User: Target, a protein-tyrosine-phosphatase from Notothenioidei: MLQLCQVTRSLFISNCRSACSEELLQRENITFVINVSKKQPFPADVQRWQTLRIPVYDDPNEDLLSHFDRSADSIQQEALRGGRSLVYCKNGRSRSATICIAYLMKHREMKLFEAKLVRNI

Starting minibinder: MSEEEIIDMLKRQLPLMEKLAEKGYSASGFKPAFEFLLSFISRYDVENPPEFHKRIIPILKRAYEKLKEKFQ

Modelled complex:
Amino acid sequence: MLQLCQVTRSLFISNCRSACSEELLQRENITFVINVSKKQPFPADVQRWQTLRIPVYDDPNEDLLSHFDRSADSIQQEALRGGRSLVYCKNGRSRSATICIAYLMKHREMKLFEAKLVRNI
Amino acid sequence: MSEEEIIDMLKRQLPLMEKLAEKGYSASGFKPAFEFLLSFISRYDVENPPEFHKRIIPILKRAYEKLKEKFQ
């Protein structure tokens, strides 16, 4: 199933197959596309979006840490100017989630309801 | 996503959150990222939820306490 999973009002995460659906990106008003891979493609009509490639393998030994400040700041800048960002990797489960975590830790405050949910773990 | 893949993801992502805390990421602390991670994994059905929860709750509690101490 093709889908973009919402992380915040202005941030989405997906796998590559979903990120390459131009219809999905247009429907969700995506303005900035972050590709966290060395080999996965961008959407076919890439000139329609601002893009950033973070060229890392899906490898536990890859040092993603060096990319966190720039990527997290880029996501925040896009949110502040009213845009909506999509972060993806091949499967949408590891590399892209890591970038989302870095953004959230650097720039986002927790909602009261979400704080209660964390307490119950 | 399988139960083993979820556990593998937790084992990768939780130490990363600890490293980010050490690097000084602190605008809102760790809680929004921890909530994202919990929400992200809850999207996947597991075969035996009670047994799976017994496996992951200690991992999550340990990580939460370490992060809580770092930000307070």

Where do they meet?

Expert: The binder's first two helices cover a largely nonpolar helical patch that includes target F68, A97, I101, L104 and M105. Polar target residues such as D69, R93 and R108 border it. Every structure and effect on binding here is a prediction, presumably a reasonable guess, and none is measured.

User: What does Y to I at position 44 do to the binder?

Expert: It underperforms the start in silico. Binder Y44, in the second helix, only grazes target R93, and the variant has no reliable pose. So light a contact does not explain the loss.

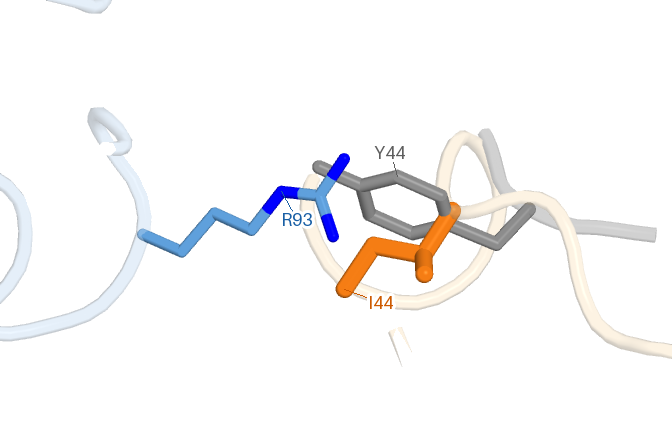
Y to I at position 44 near target R93, with old side chains gray, new ones orange and target residues blue. Each close-up shows one of several predicted models, with close polar atoms joined by dashes; only those that persist from model to model count as bonds in the text.

User: How about E to A at position 5, G to Q at 29 and E to M at 35?

Expert: The calculation disfavors them, and leaves the pose uncertain. Binder E5 forms a salt bridge with target R93, which alanine cannot do. But binder G29 brushes target M105 and binder E35 touches target E114, so any of the substitutions could matter.

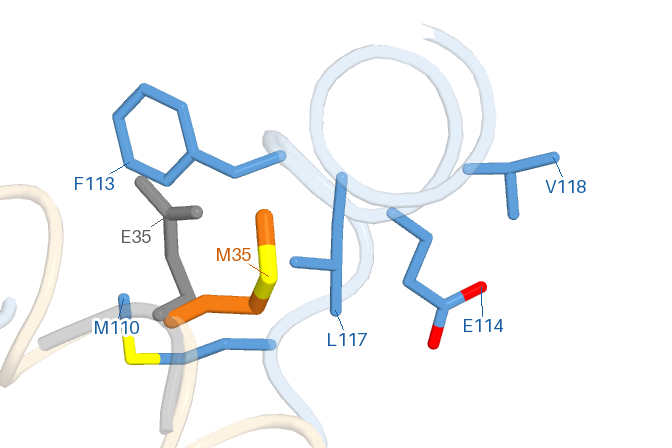
E to M at position 35, with target M110, E114 and V118.

User: And F to L at position 36?

Expert: A much weaker binder is expected, with no dependable pose. Binder F36, in the second helix, sits against target V7, A97, C100, I101 and L104. Leucine is also hydrophobic, but probably too small to fill that space.

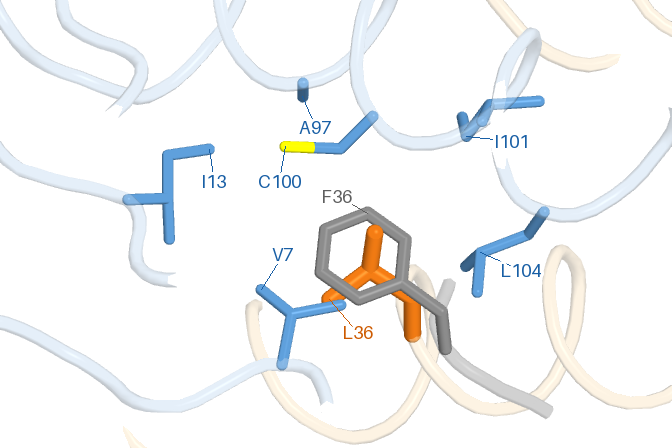
F to L at position 36, with target V7, A97, C100, I101 and L104.

User: What about S to T at position 28 with F to K at 36?

Expert: The pair underperforms badly in silico and cannot be placed reliably. Binder S28 hydrogen-bonds to the backbone of target R108, which threonine might disturb. The likelier problem is lysine bringing a charge into the nonpolar site of binder F36.

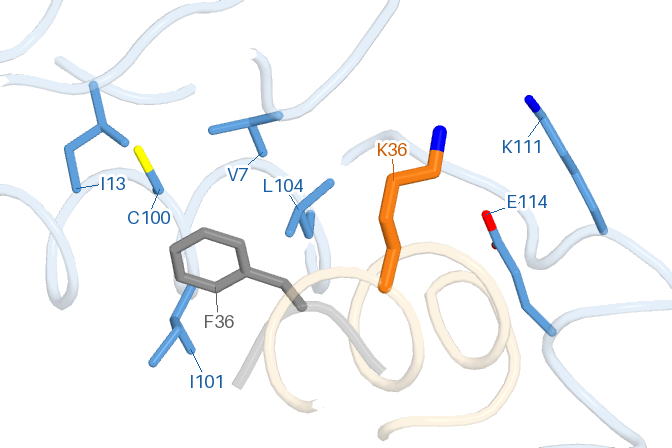
F to K at position 36, overlaid on the earlier pose, with target V7, I101 and L104.

User: R to H at position 12 and L to A at 20?

Expert: This design is disfavored by the calculation, its pose unresolved. In the first helix, binder R12 only skims target D58 and S94, whereas binder L20 rests on target F68, A102 and M105. Alanine may leave a gap there.

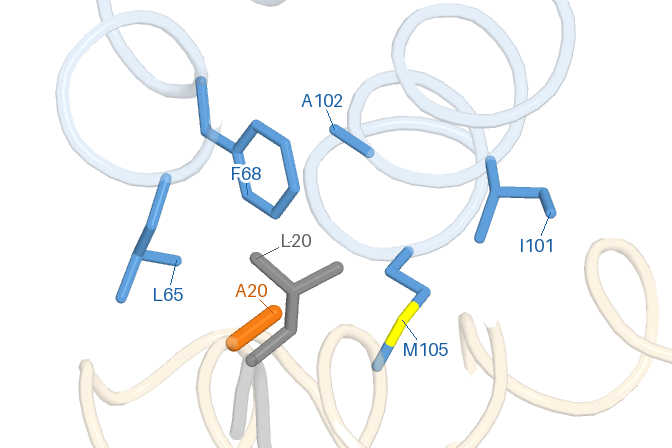
L to A at position 20, with target F68, A102 and M105.

User: What happens with M to L at position 9, S to P at 26 and F to H at 40?

Expert: They outperform the start by a wide margin in silico, giving a new running best. Binder F40 lay against target I13 and R93; H40 touches target R93 and A97 and hydrogen-bonds to the R93 backbone, which a phenyl ring cannot do. Binder L9 and P26 replace glancing contacts with packing on target S94 and K106, respectively. Binder Y25 and S28 lose hydrogen bonds to the target backbone, and no single substitution can be credited.

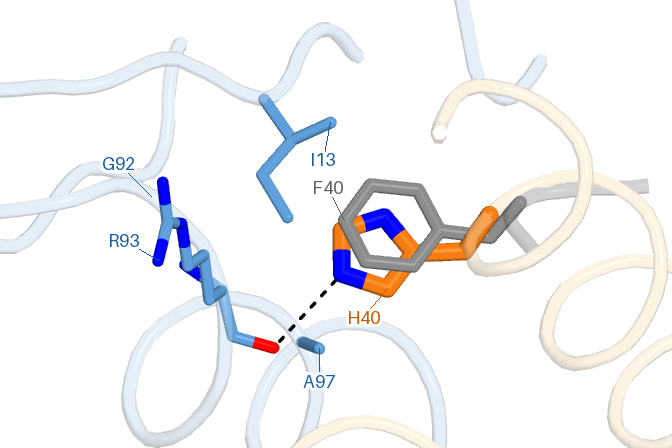
F to H at position 40, with target I13, G92, R93 and A97.

User: From there, K to R at position 23, A to L at 33 and E to D at 35?

Expert: The calculation strongly disfavors this design and settles on no pose. Binder K23 and E35 form salt bridges with target D69 and K111, respectively, and the substitutions keep the charges but alter their reach. Leucine might also crowd target M105, which binder A33 touches.

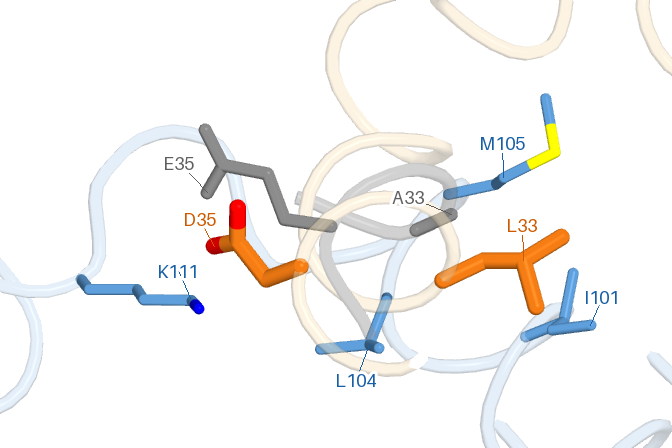
A to L at position 33 and E to D at 35, overlaid on the earlier pose, with target M105 and K111.

User: And Q to F at position 13 with K to R at 23?

Expert: This is expected to be a much stronger binder and becomes the running best. Binder Q13, in the first helix, hydrogen-bonded to target T98 and the S94 backbone. F13 instead spreads across target S94, A97, T98 and I101. Binder R23 loses the salt bridge to target D69, so the ring's nonpolar burial is the more plausible source of the gain, though it is not isolated.

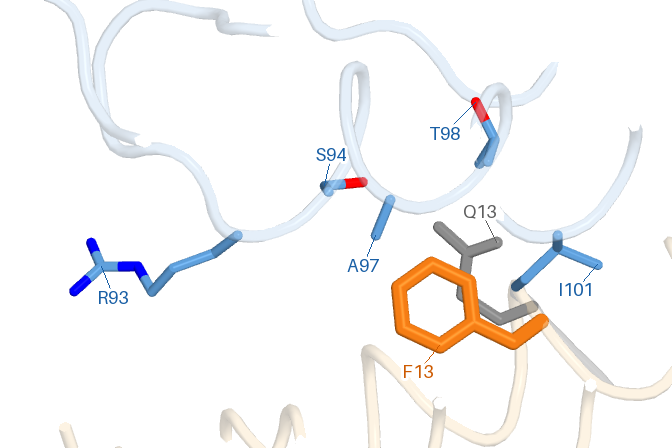
Q to F at position 13, with target S94, A97, T98 and I101.

User: F to Q at position 30, E to A at 35 and H to L at 40?

Expert: Together they underperform the running best by far in silico. Binder Q30 barely reaches target M105, where F30 packed, and binder L40 cannot hydrogen-bond to the target R93 backbone. Binder A35 gains packing on target L117, apparently too little to compensate.

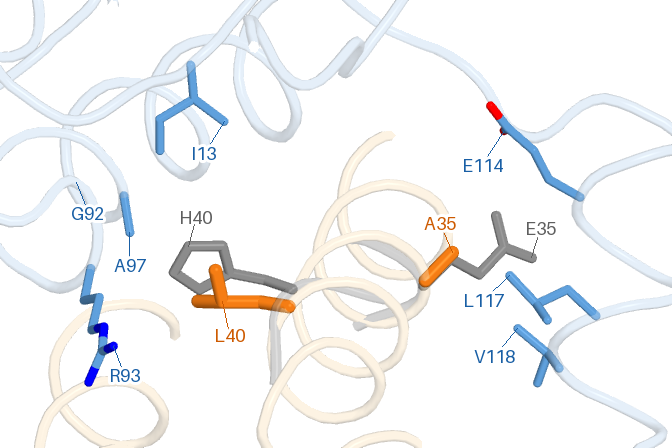
E to A at position 35 and H to L at 40, with target R93, A97 and L117.

User: What about F to H at position 36?

Expert: It is heavily disfavored by the calculation, with no trustworthy pose. Histidine keeps a ring, but a smaller, polar one, probably ill suited to target V7, I101 and L104.

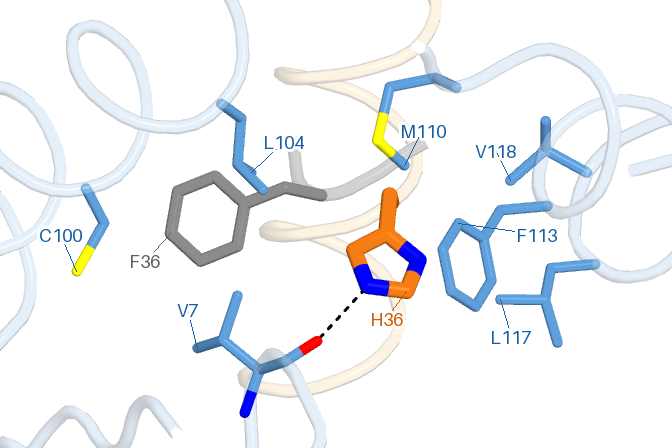
F to H at position 36, with target V7, C100 and L104.

User: L to I at position 20 with Y to W at 44?

Expert: Expect a much weaker binder. Binder I20 still meets target F68, A102 and M105, and binder W44 still meets target R93. Binder L9, Y25 and L38 each lose some packing, hinting at a poorer fit, but the cause is unclear.

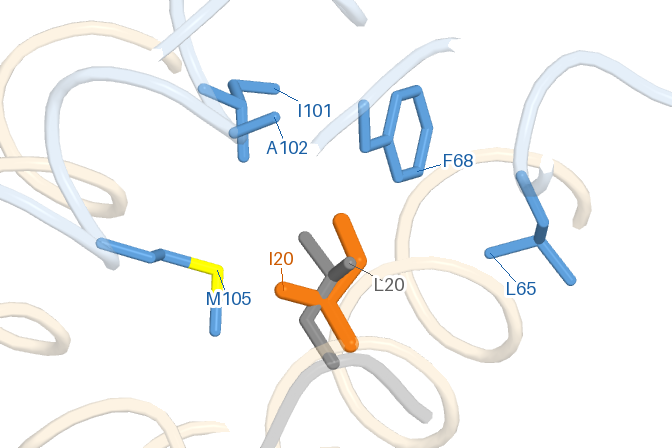
L to I at position 20, with target F68, A102 and M105.

User: What does Y to I at position 44 do in this background?

Expert: Here it outperforms the running best in silico and is carried forward. Like tyrosine, isoleucine lies against target R93. Binder P32 regains contact with target R108, while binder L38 leaves target L117. This hardly explains the gain, but the same substitution hurt the start, so its effect seems to depend on the surrounding sequence.

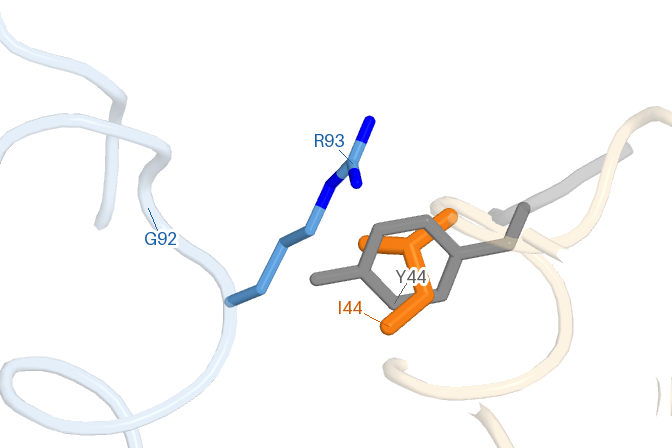
Y to I at position 44, with target G92 and R93.

User: F to S at position 13, E to L at 35 and I to R at 44?

Expert: The calculation disfavors them sharply, and the pose shifts. Binder S13 only grazes target I101, giving up the ring's broad contact, and binder H40 loses its packing on target R93 and A97. Those losses probably outweigh binder L35 reaching target V118 and binder R44 hydrogen-bonding to the target G92 backbone.

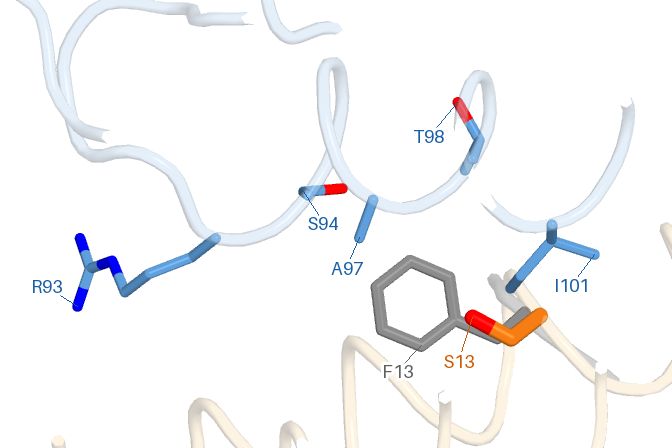
F to S at position 13, with target S94, A97, T98 and I101.

User: R to H at position 12 with P to A at 32?

Expert: A far weaker binder is predicted. In the running best, binder R12 makes a salt bridge with target D58 and a hydrogen bond to target S94; the shorter, mostly neutral histidine makes neither. Binder A32, in the second helix, also loses proline's contact with target R108.

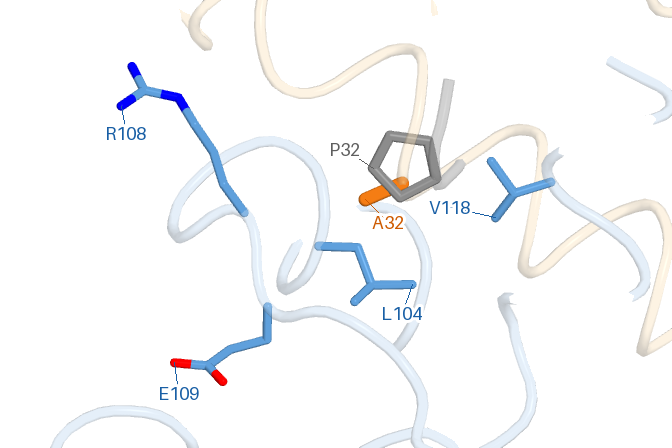
P to A at position 32, with target L104, R108 and E109.

User: And P to A at position 32 with D to I at 45?

Expert: This pair also underperforms heavily in silico. Binder A32 still touches target R108, and binder loop position 45 has no lasting target contact either way, so contacts offer no explanation. Proline's rigidity may matter, or isoleucine may unsettle the loop.

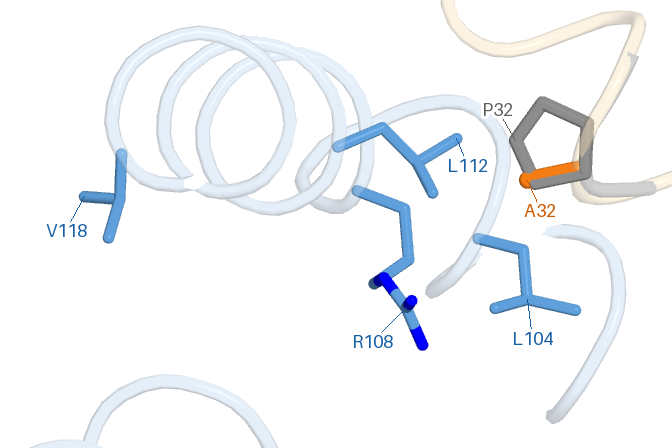
P to A at position 32, with target L104 and R108.

User: R to H at position 12 with S to E at 28?

Expert: The calculation disfavors it. Binder H12 again loses the bonds to target D58 and S94. Binder E28 trades serine's hydrogen bond with target E109 for packing on target R108. Either loss could contribute.

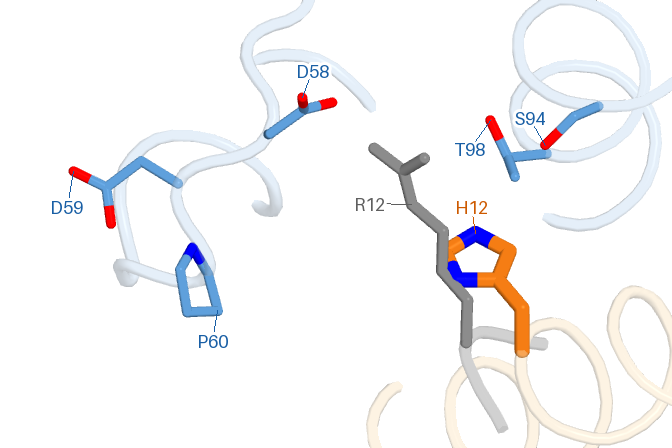
R to H at position 12, with target D58, S94 and T98.

User: K to L at position 19 with P to A at 32?

Expert: It is expected to be a considerably weaker binder. Binder L19 keeps lysine's contact with target L65, while binder A32 only skims target L104, R108 and M110. Every design with this alanine falls well behind, which implicates it without isolating it.

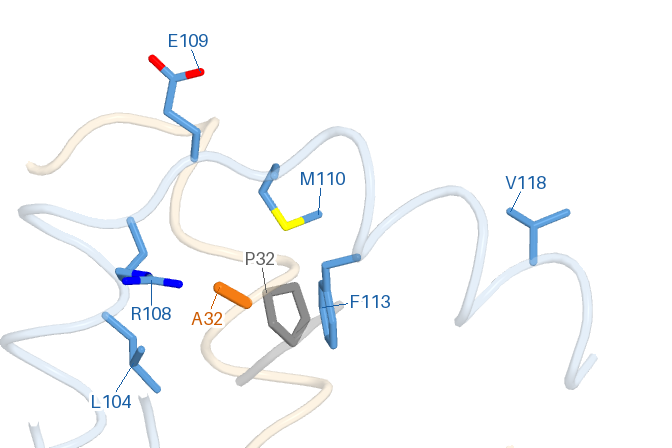
P to A at position 32, with target L104, R108 and M110.

User: L to I at position 16, A to V at 33 and K to Y at 61?

Expert: They underperform in silico. Binder I16 stays on target F68 and T98, and binder V33 gains packing on target I101, L104 and M105. However, binder M17 loses target I101, and binder Y61 drops a faint contact with target I121. The β-branched isoleucine and valine may suit these helices less well.

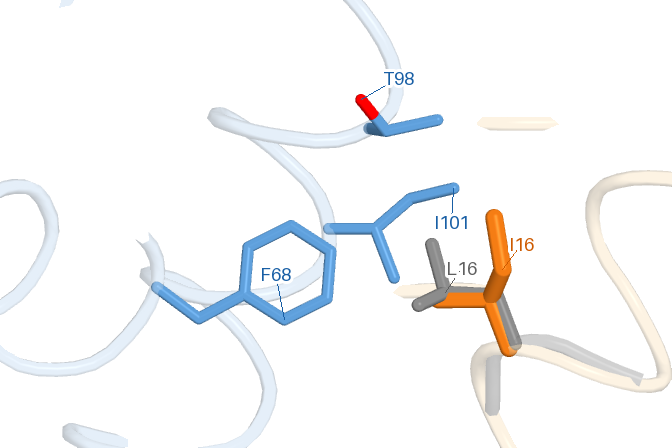
L to I at position 16, with target F68, T98 and I101.

User: R to H at position 12 with F to L at 30?

Expert: These are strongly disfavored by the calculation. Binder H12 touches target N61 instead of bonding to D58 and S94, a plausible cost. Binder L30 keeps the contact with target M105, though with a smaller side chain, and binder I44 loses target R93.

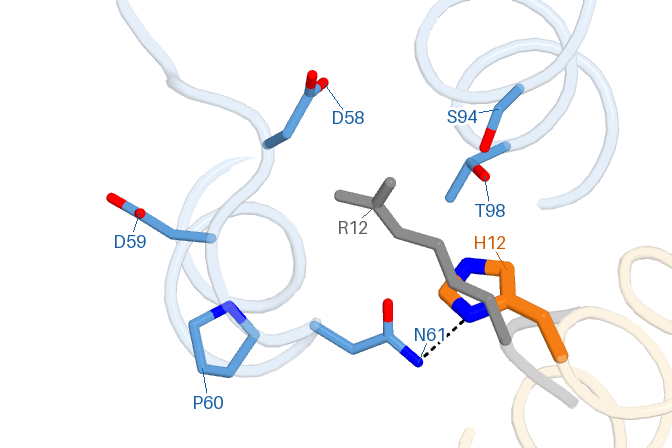
R to H at position 12, with target D58, N61 and S94.

User: Which design is best overall, and what does this target want?

Expert: The best carries L9, F13, R23, P26, H40 and I44. It far outperforms the start in silico, with a confidently predicted interface.

Its sequence: MSEEEIIDLLKRFLPLMEKLAERGYPASGFKPAFEFLLSHISRIDVENPPEFHKRIIPILKRAYEKLKEKFQ

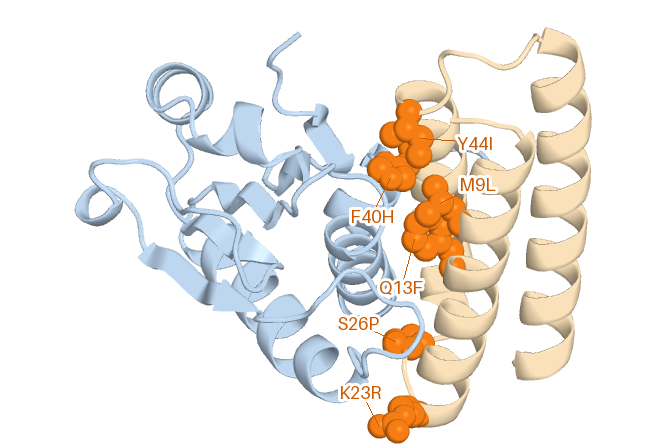
The final complex, target pale blue and binder pale orange, with side chains that differ from the start as orange spheres.

The predictions favor a hydrophobic center, with binder F36 against target V7, A97, C100, I101 and L104, binder F13 over target T98 and I101, and binder L16, L20 and F30 covering target F68 and M105. Around it, they favor binder R12 pairing with target D58, binder H40 hydrogen-bonding to the target R93 backbone, and binder P32 against target R108. Binder I44 is favored only with the other retained substitutions.

The clearest thing to avoid is a smaller or polar side chain at binder position 36. On evidence from combined substitutions only, the predictions also disfavor serine at 13, histidine at 12, alanine at 20 or 32, and leucine at 40.